Editing a minibinder against threonylcarbamoyl-AMP synthase

The surface that the binder covered on threonylcarbamoyl-AMP synthase from Pseudomonadota was made mostly of loops, including the N-terminal segment and a stretch near the C-terminus, with helical residues alongside. The binder was a helical miniprotein of 63 residues. All structures and binding effects described here, however plausible, were computed rather than measured.

Target sequence: MYFYSNNLIAKVRKHIKNGGLIAYPTESCYGIGCDPFNHKAIDKIIKIKLRNKQKGLIVIAGSKKQLTKLVPTSILYRDENELNRYWPGPFSLILPVTNKVPKNLIGKHKKIAVRVTKHQLVKQLCKNLNLPLVSTSANKSGFKSTRNYRECKRQFGKQLMVLPGITSFNKKPSTIIDWDTKKILRGK

Starting binder: MSKEIKELKKILKEYKKVFNKFQNSDSKKGEKLLDRLLDLGDEFSSLARKYGIDYDDVYNIPV

The binder's first helix laid Tyr15, Lys16 and Phe19 against target Tyr2. Its second helix paired Asp35 with target Arg150, and its third brought Tyr55 to target Ser168 and Phe169. Each mutant was compared with the parent sequence, the best design up to that point.

Lys16Glu/Ser45Gln was predicted to boost binding. In the first helix, Glu16 kept the contact with target Tyr2 and added Met1. In the second, Ser45 had only grazed the target, whereas the longer Gln45 rested on target Ile166 and hydrogen-bonded to Thr167, including its backbone. The amide's reach may explain the gain, although neither edit was tested alone. Both entered the parent sequence.

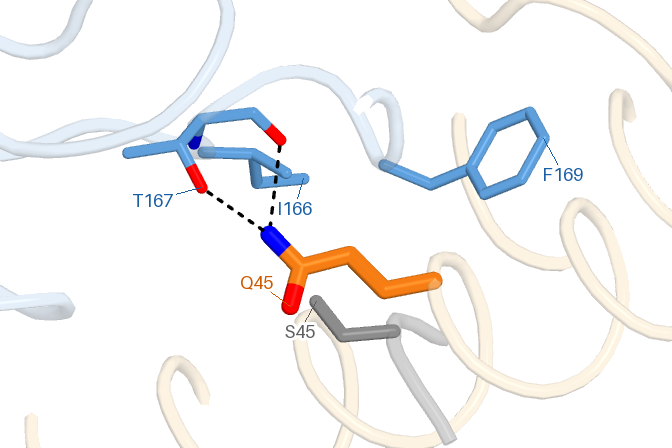
Ser45Gln is shown with the old side chain in gray, the new in orange, and target Ile166, Thr167 and Phe169 in blue. These views use one predicted model apiece and draw its polar contacts as dashes; a bond that most other predictions lack is treated as absent in the text.

With Tyr15Phe/Glu31Asp, predicted binding was weaker. Phe15 retained target Tyr2 and Ile166 and added Gly165, while the shorter Asp31 lost a marginal contact with target Arg150. These small changes did not explain the result, and the mutant was set aside.

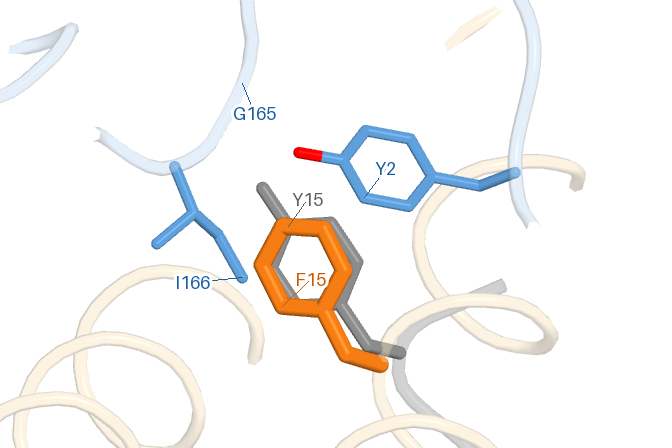
Tyr15Phe is shown beside target Tyr2, Gly165 and Ile166.

Glu16Trp/Asp35Lys was predicted to diminish binding, and the mutant could not be placed reliably on the target. Lys35 replaced the salt-bridge partner of target Arg150 with a like charge, a plausible penalty, though the bulky indole near target Met1 and Tyr2 may also have mattered.

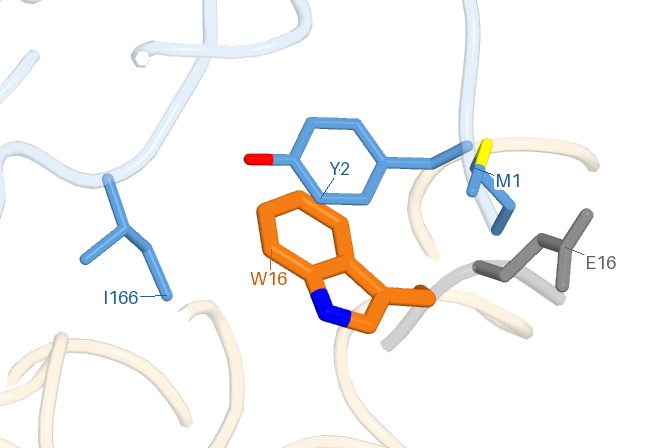
Glu16Trp is shown near target Met1, Tyr2 and Ile166.

Glu31Trp/Gln45His weakened predicted binding. Trp31 found no lasting partner. His45 still lay against target Ile166 and Thr167 but lacked glutamine's hydrogen bonds, and binder Tyr55 lost its bond to target Tyr2. A rigid ring may have been less able to align with the loop's polar groups.

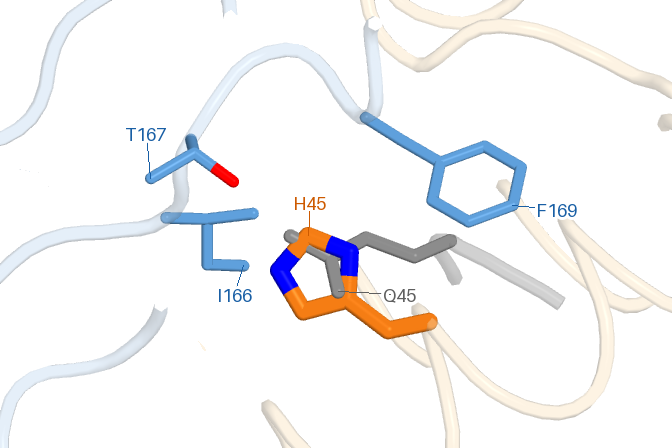
Gln45His appears with target Ile166, Thr167 and Phe169.

For Ala48Phe/Arg49Val, predicted binding was weaker than for the parent sequence. Late in the second helix, Phe48 reached target Phe169, but Val49 gave up arginine's contact with that ring. Binder Gln45 also lost target Ile166 and the Thr167 backbone, which may have outweighed the added aromatic packing.

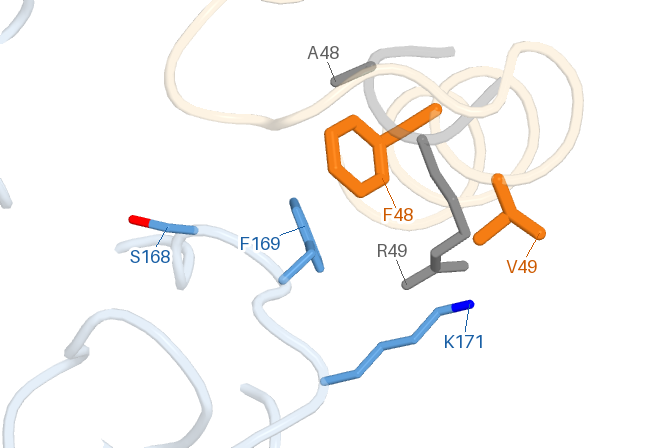
Ala48Phe/Arg49Val is shown with target Ser168, Phe169 and Lys171.

Tyr15Val/Gly41Lys diminished predicted binding. The small Val15 kept target Tyr2 but lost Ile166. Lys41, replacing a glycine that had skimmed target Ile166, hydrogen-bonded to target Thr167 and lay on Phe169. The whole binder shifted, perhaps to accommodate the long lysine.

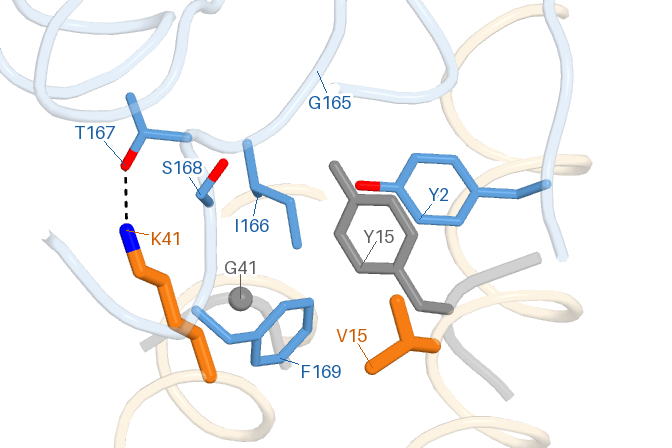
Tyr15Val/Gly41Lys is drawn with target Tyr2, Ile166, Thr167 and Phe169.

Predicted binding of Tyr15Glu/Phe22Tyr/Leu34Gln/Tyr59Arg was far weaker, and no dependable model of the complex emerged. In the parent sequence, Tyr15 and Tyr59 had both met target Tyr2, while Phe22 and Leu34 covered target Tyr149. Every replacement was more polar, which probably suited these aromatic patches poorly.

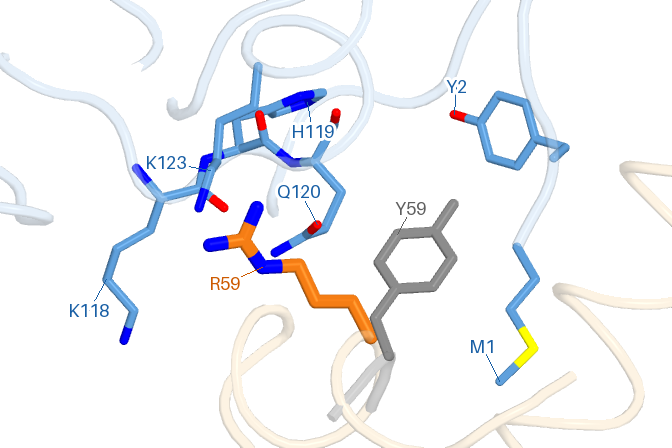
Tyr59Arg, laid onto the earlier design's pose, is shown near target Met1, Tyr2 and Gln120.

Tyr15Trp/Glu16Lys/Gln23Leu/Asp56Ser was predicted to diminish binding greatly, leaving the binder's position uncertain. Gln23 had hydrogen-bonded to the backbone of target Phe3 and Ser5, which a leucine side chain cannot do. The other edits changed residues facing target Tyr2 and Lys118, so the cause could not be isolated.

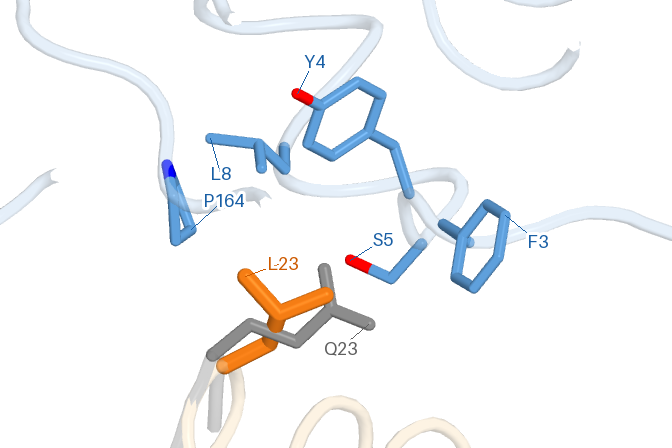
Gln23Leu is shown beside target Phe3, Tyr4 and Ser5.

Glu16Lys/Arg49Ile gave weaker predicted binding. Lys16 touched target Tyr2 but no longer Met1, and Ile49 lost target Phe169. As in the Val49 mutant, binder Gln45 let go of the target Thr167 backbone, suggesting that short, branched residues at position 49 supported this region poorly.

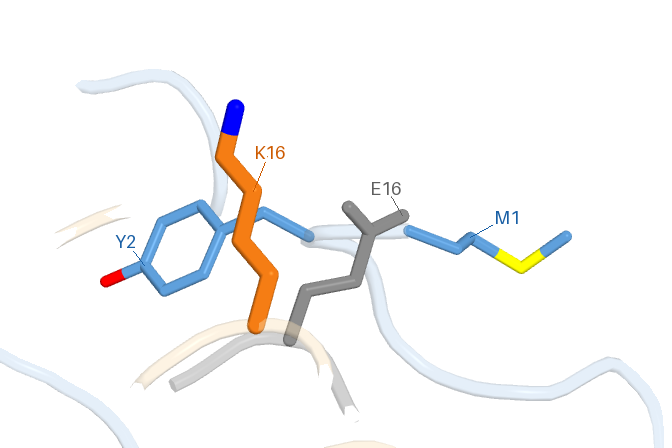
Glu16Lys appears with target Met1 and Tyr2.

Leu12Gly/Tyr15Leu left predicted binding about the same and was not adopted. Gly12 lost target Tyr2, whereas Leu15 still spanned target Tyr2 and Ile166, so an aromatic ring seemed dispensable there. Binder Gln45 also lost its hydrogen bonds to target Thr167, a caution against treating them as essential.

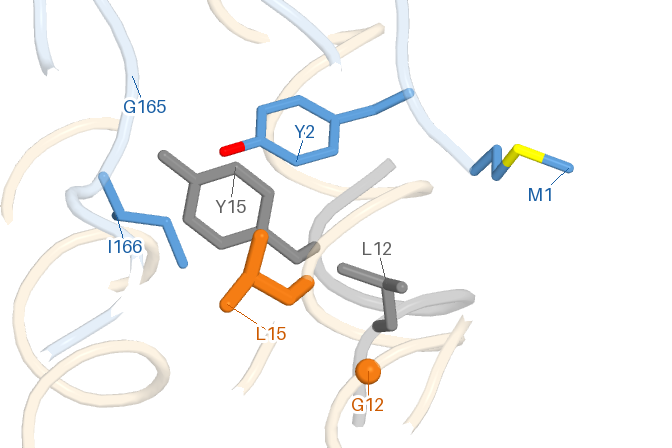
Leu12Gly/Tyr15Leu is shown with target Met1, Tyr2 and Ile166.

With Phe19Tyr/Asp35Trp/Gln45Phe/Arg49Met, predicted binding was much weaker, and the contacts could not be modelled with confidence. The edits added a hydroxyl to the ring lying among target Tyr2, Tyr4 and Pro164, removed the polar partners of target Arg150 and Thr167, and altered a neighbour of target Phe169. Any of these could have contributed.

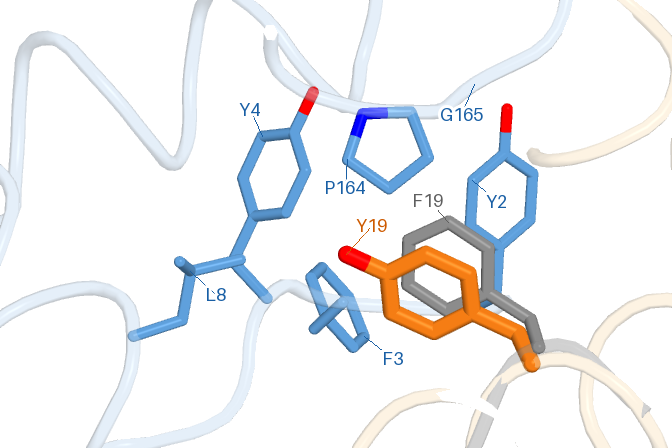
Phe19Tyr, superimposed on the earlier design's pose, is shown among target Tyr2, Tyr4 and Pro164.

Glu16Gln/Asp54Val was predicted to diminish binding. Gln16 kept target Met1 and Tyr2 and even gained a hydrogen bond to the Met1 backbone. In the binder's loop, position 54 exchanged a faint contact with target Lys118 for one with Asn170. Binder Tyr55 lost target His119, but the contacts offered no clear explanation.

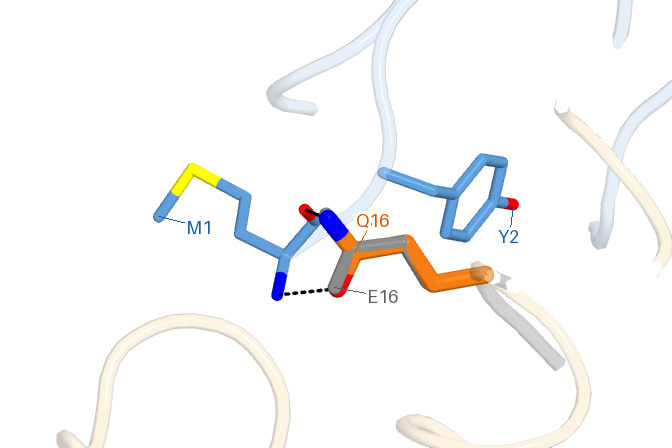
Glu16Gln is drawn next to target Met1 and Tyr2.

Glu16Arg/Leu38Tyr made predicted binding weaker, with no trustworthy arrangement of the two chains. Leu38 had fitted against target Asn148 and Arg150, where tyrosine may have been too large, while Arg16 reversed the charge beside the target's N-terminus.

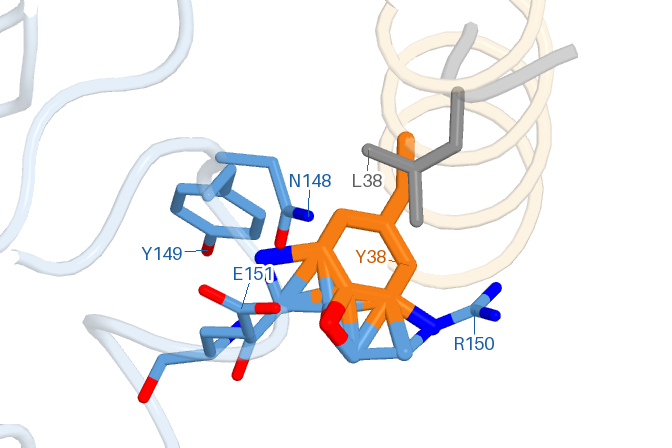
Leu38Tyr is shown with target Asn148, Tyr149 and Arg150.

Glu16Asp/Leu34Val/Asp54Pro/Tyr55Phe sharply diminished predicted binding, and the binding mode was unresolved. The first two edits shortened side chains that had reached target Tyr2 and Tyr149, respectively. Phe55 lacked the hydroxyl for bonding to target Tyr2, and Pro54 may have distorted the loop before the third helix.

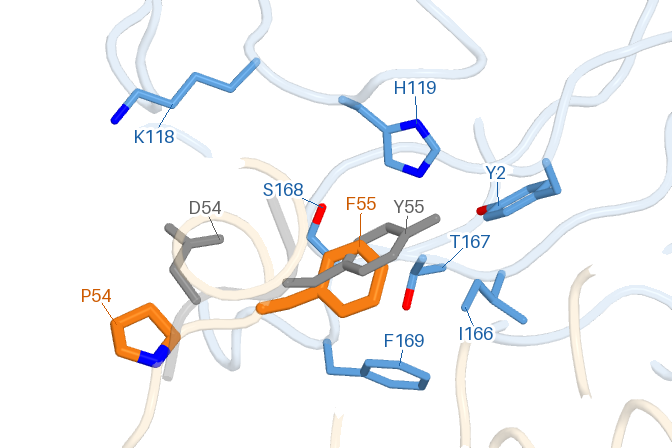
Asp54Pro/Tyr55Phe appears with target Tyr2, Lys118, His119 and Ile166.

Leu37Val/Gly41Ala/Asp54Leu/Asp56Glu was predicted to boost binding greatly. Where Asp54 had scarcely met target Lys118, Leu54 packed against target Phe169 and Asn170. Val37 and Ala41 lightly brushed the target stretch from Pro164 to Ile166, and position 56 left target Lys118 for glancing contacts with Glu27 and Ser168. Elsewhere, binder Leu34 gained target Pro164, binder Leu38 gained target Tyr149, and the backbone of binder Asp35 bonded to target Arg150, although binder Leu12 and Phe22 lost packing. Better hydrophobic coverage was a plausible cause, but no single edit could be credited. This mutant became the parent sequence.

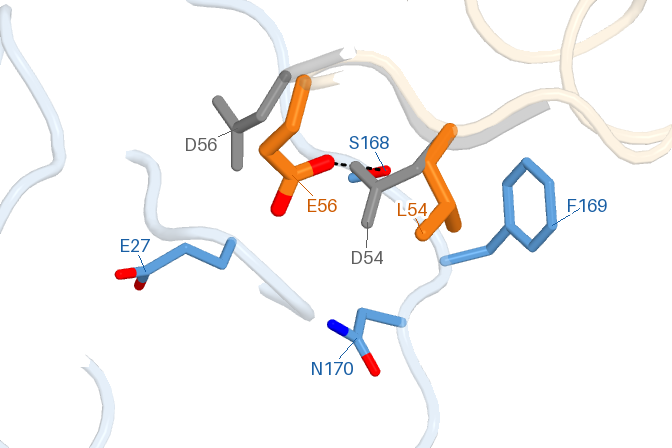
Asp54Leu/Asp56Glu is shown with target Glu27, Ser168, Phe169 and Asn170, the old binder laid onto the new pose.

Predicted binding was essentially unchanged by Tyr59Leu/Pro62Trp, which was not kept. Leu59 lost target Tyr2 and only skimmed Gln120, while Trp62, like the proline, made no persistent contact. The binder's C-terminal end appeared to contribute little in this background.

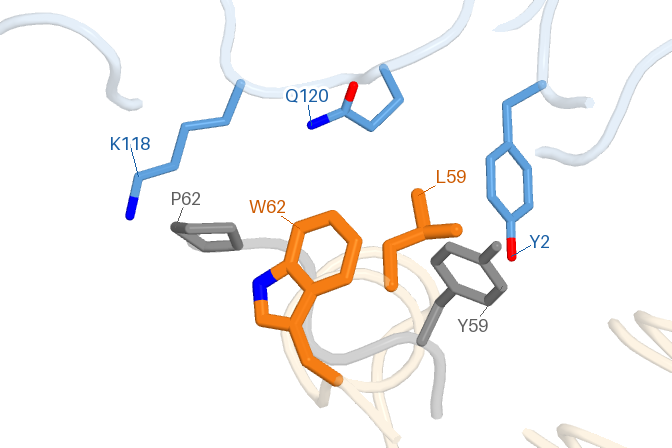
Tyr59Leu/Pro62Trp is drawn with target Tyr2, Lys118 and Gln120.

For Tyr15Phe/Phe22Trp, predicted binding was stronger, and both edits were kept. Phe15 preserved the contacts with target Tyr2 and Ile166. Phe22 had been left just grazing target Pro164, whereas the larger Trp22 settled against both Pro164 and Leu8. Binder Asp42 gained target Asn148, while binder Glu16 and Leu54 lost target Tyr2 and Asn170, respectively. The indole may have filled a gap, but it was not tested alone. Tyr15Phe had earlier accompanied a loss, showing how hard it is to judge an edit apart from its companions.

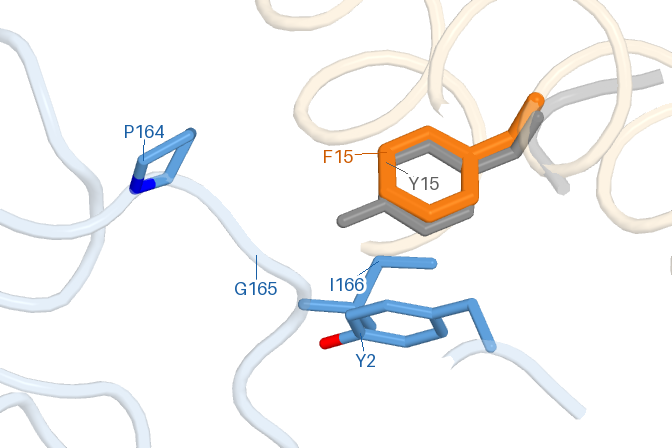
Tyr15Phe is shown with target Tyr2, Pro164, Gly165 and Ile166.

This mutant was the best design overall, with a confidently modelled interface and far stronger predicted binding than the starting binder. It carried Tyr15Phe/Lys16Glu/Phe22Trp/Leu37Val/Gly41Ala/Ser45Gln/Asp54Leu/Asp56Glu.

Final binder: MSKEIKELKKILKEFEKVFNKWQNSDSKKGEKLLDRVLDLADEFQSLARKYGILYEDVYNIPV

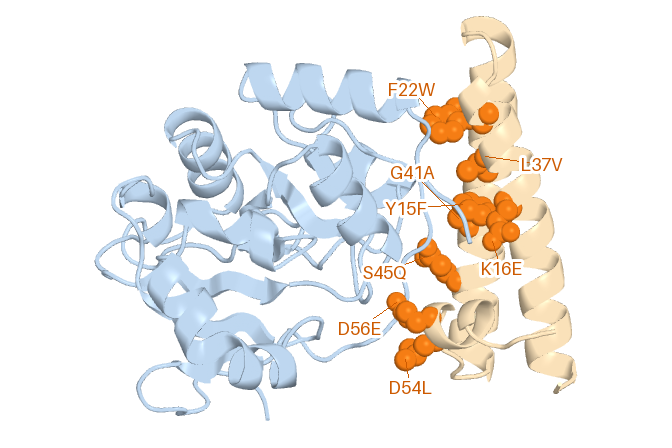
The final complex is shown with the target in pale blue, the binder in pale orange, and side chains that differ from the start as orange spheres.

Against this target, the predictions favored a hydrophobic center. It comprised a side chain at binder position 15 large enough to span target Tyr2 and Ile166, Phe19 and Trp22 around target Pro164, and leucines at 34, 38 and 54 against target Pro164, Tyr149 and Phe169, respectively. Around it they favored polar partners: Glu16 at target Met1, Gln23 on the backbone of target Phe3 and Ser5, Gln45 at target Thr167, Glu56 at target Ser168, and aspartates at 35, 39 and 42 around target Arg150.

The predictions disfavored mutants that made the center more polar, removed the acid at 35 or the amide at 23, replaced Glu16 or Gln45, put large residues at 38 or 41, or placed valine or isoleucine at 49. Because every mutant carried several edits, these preferences applied more firmly to combinations than to any single residue.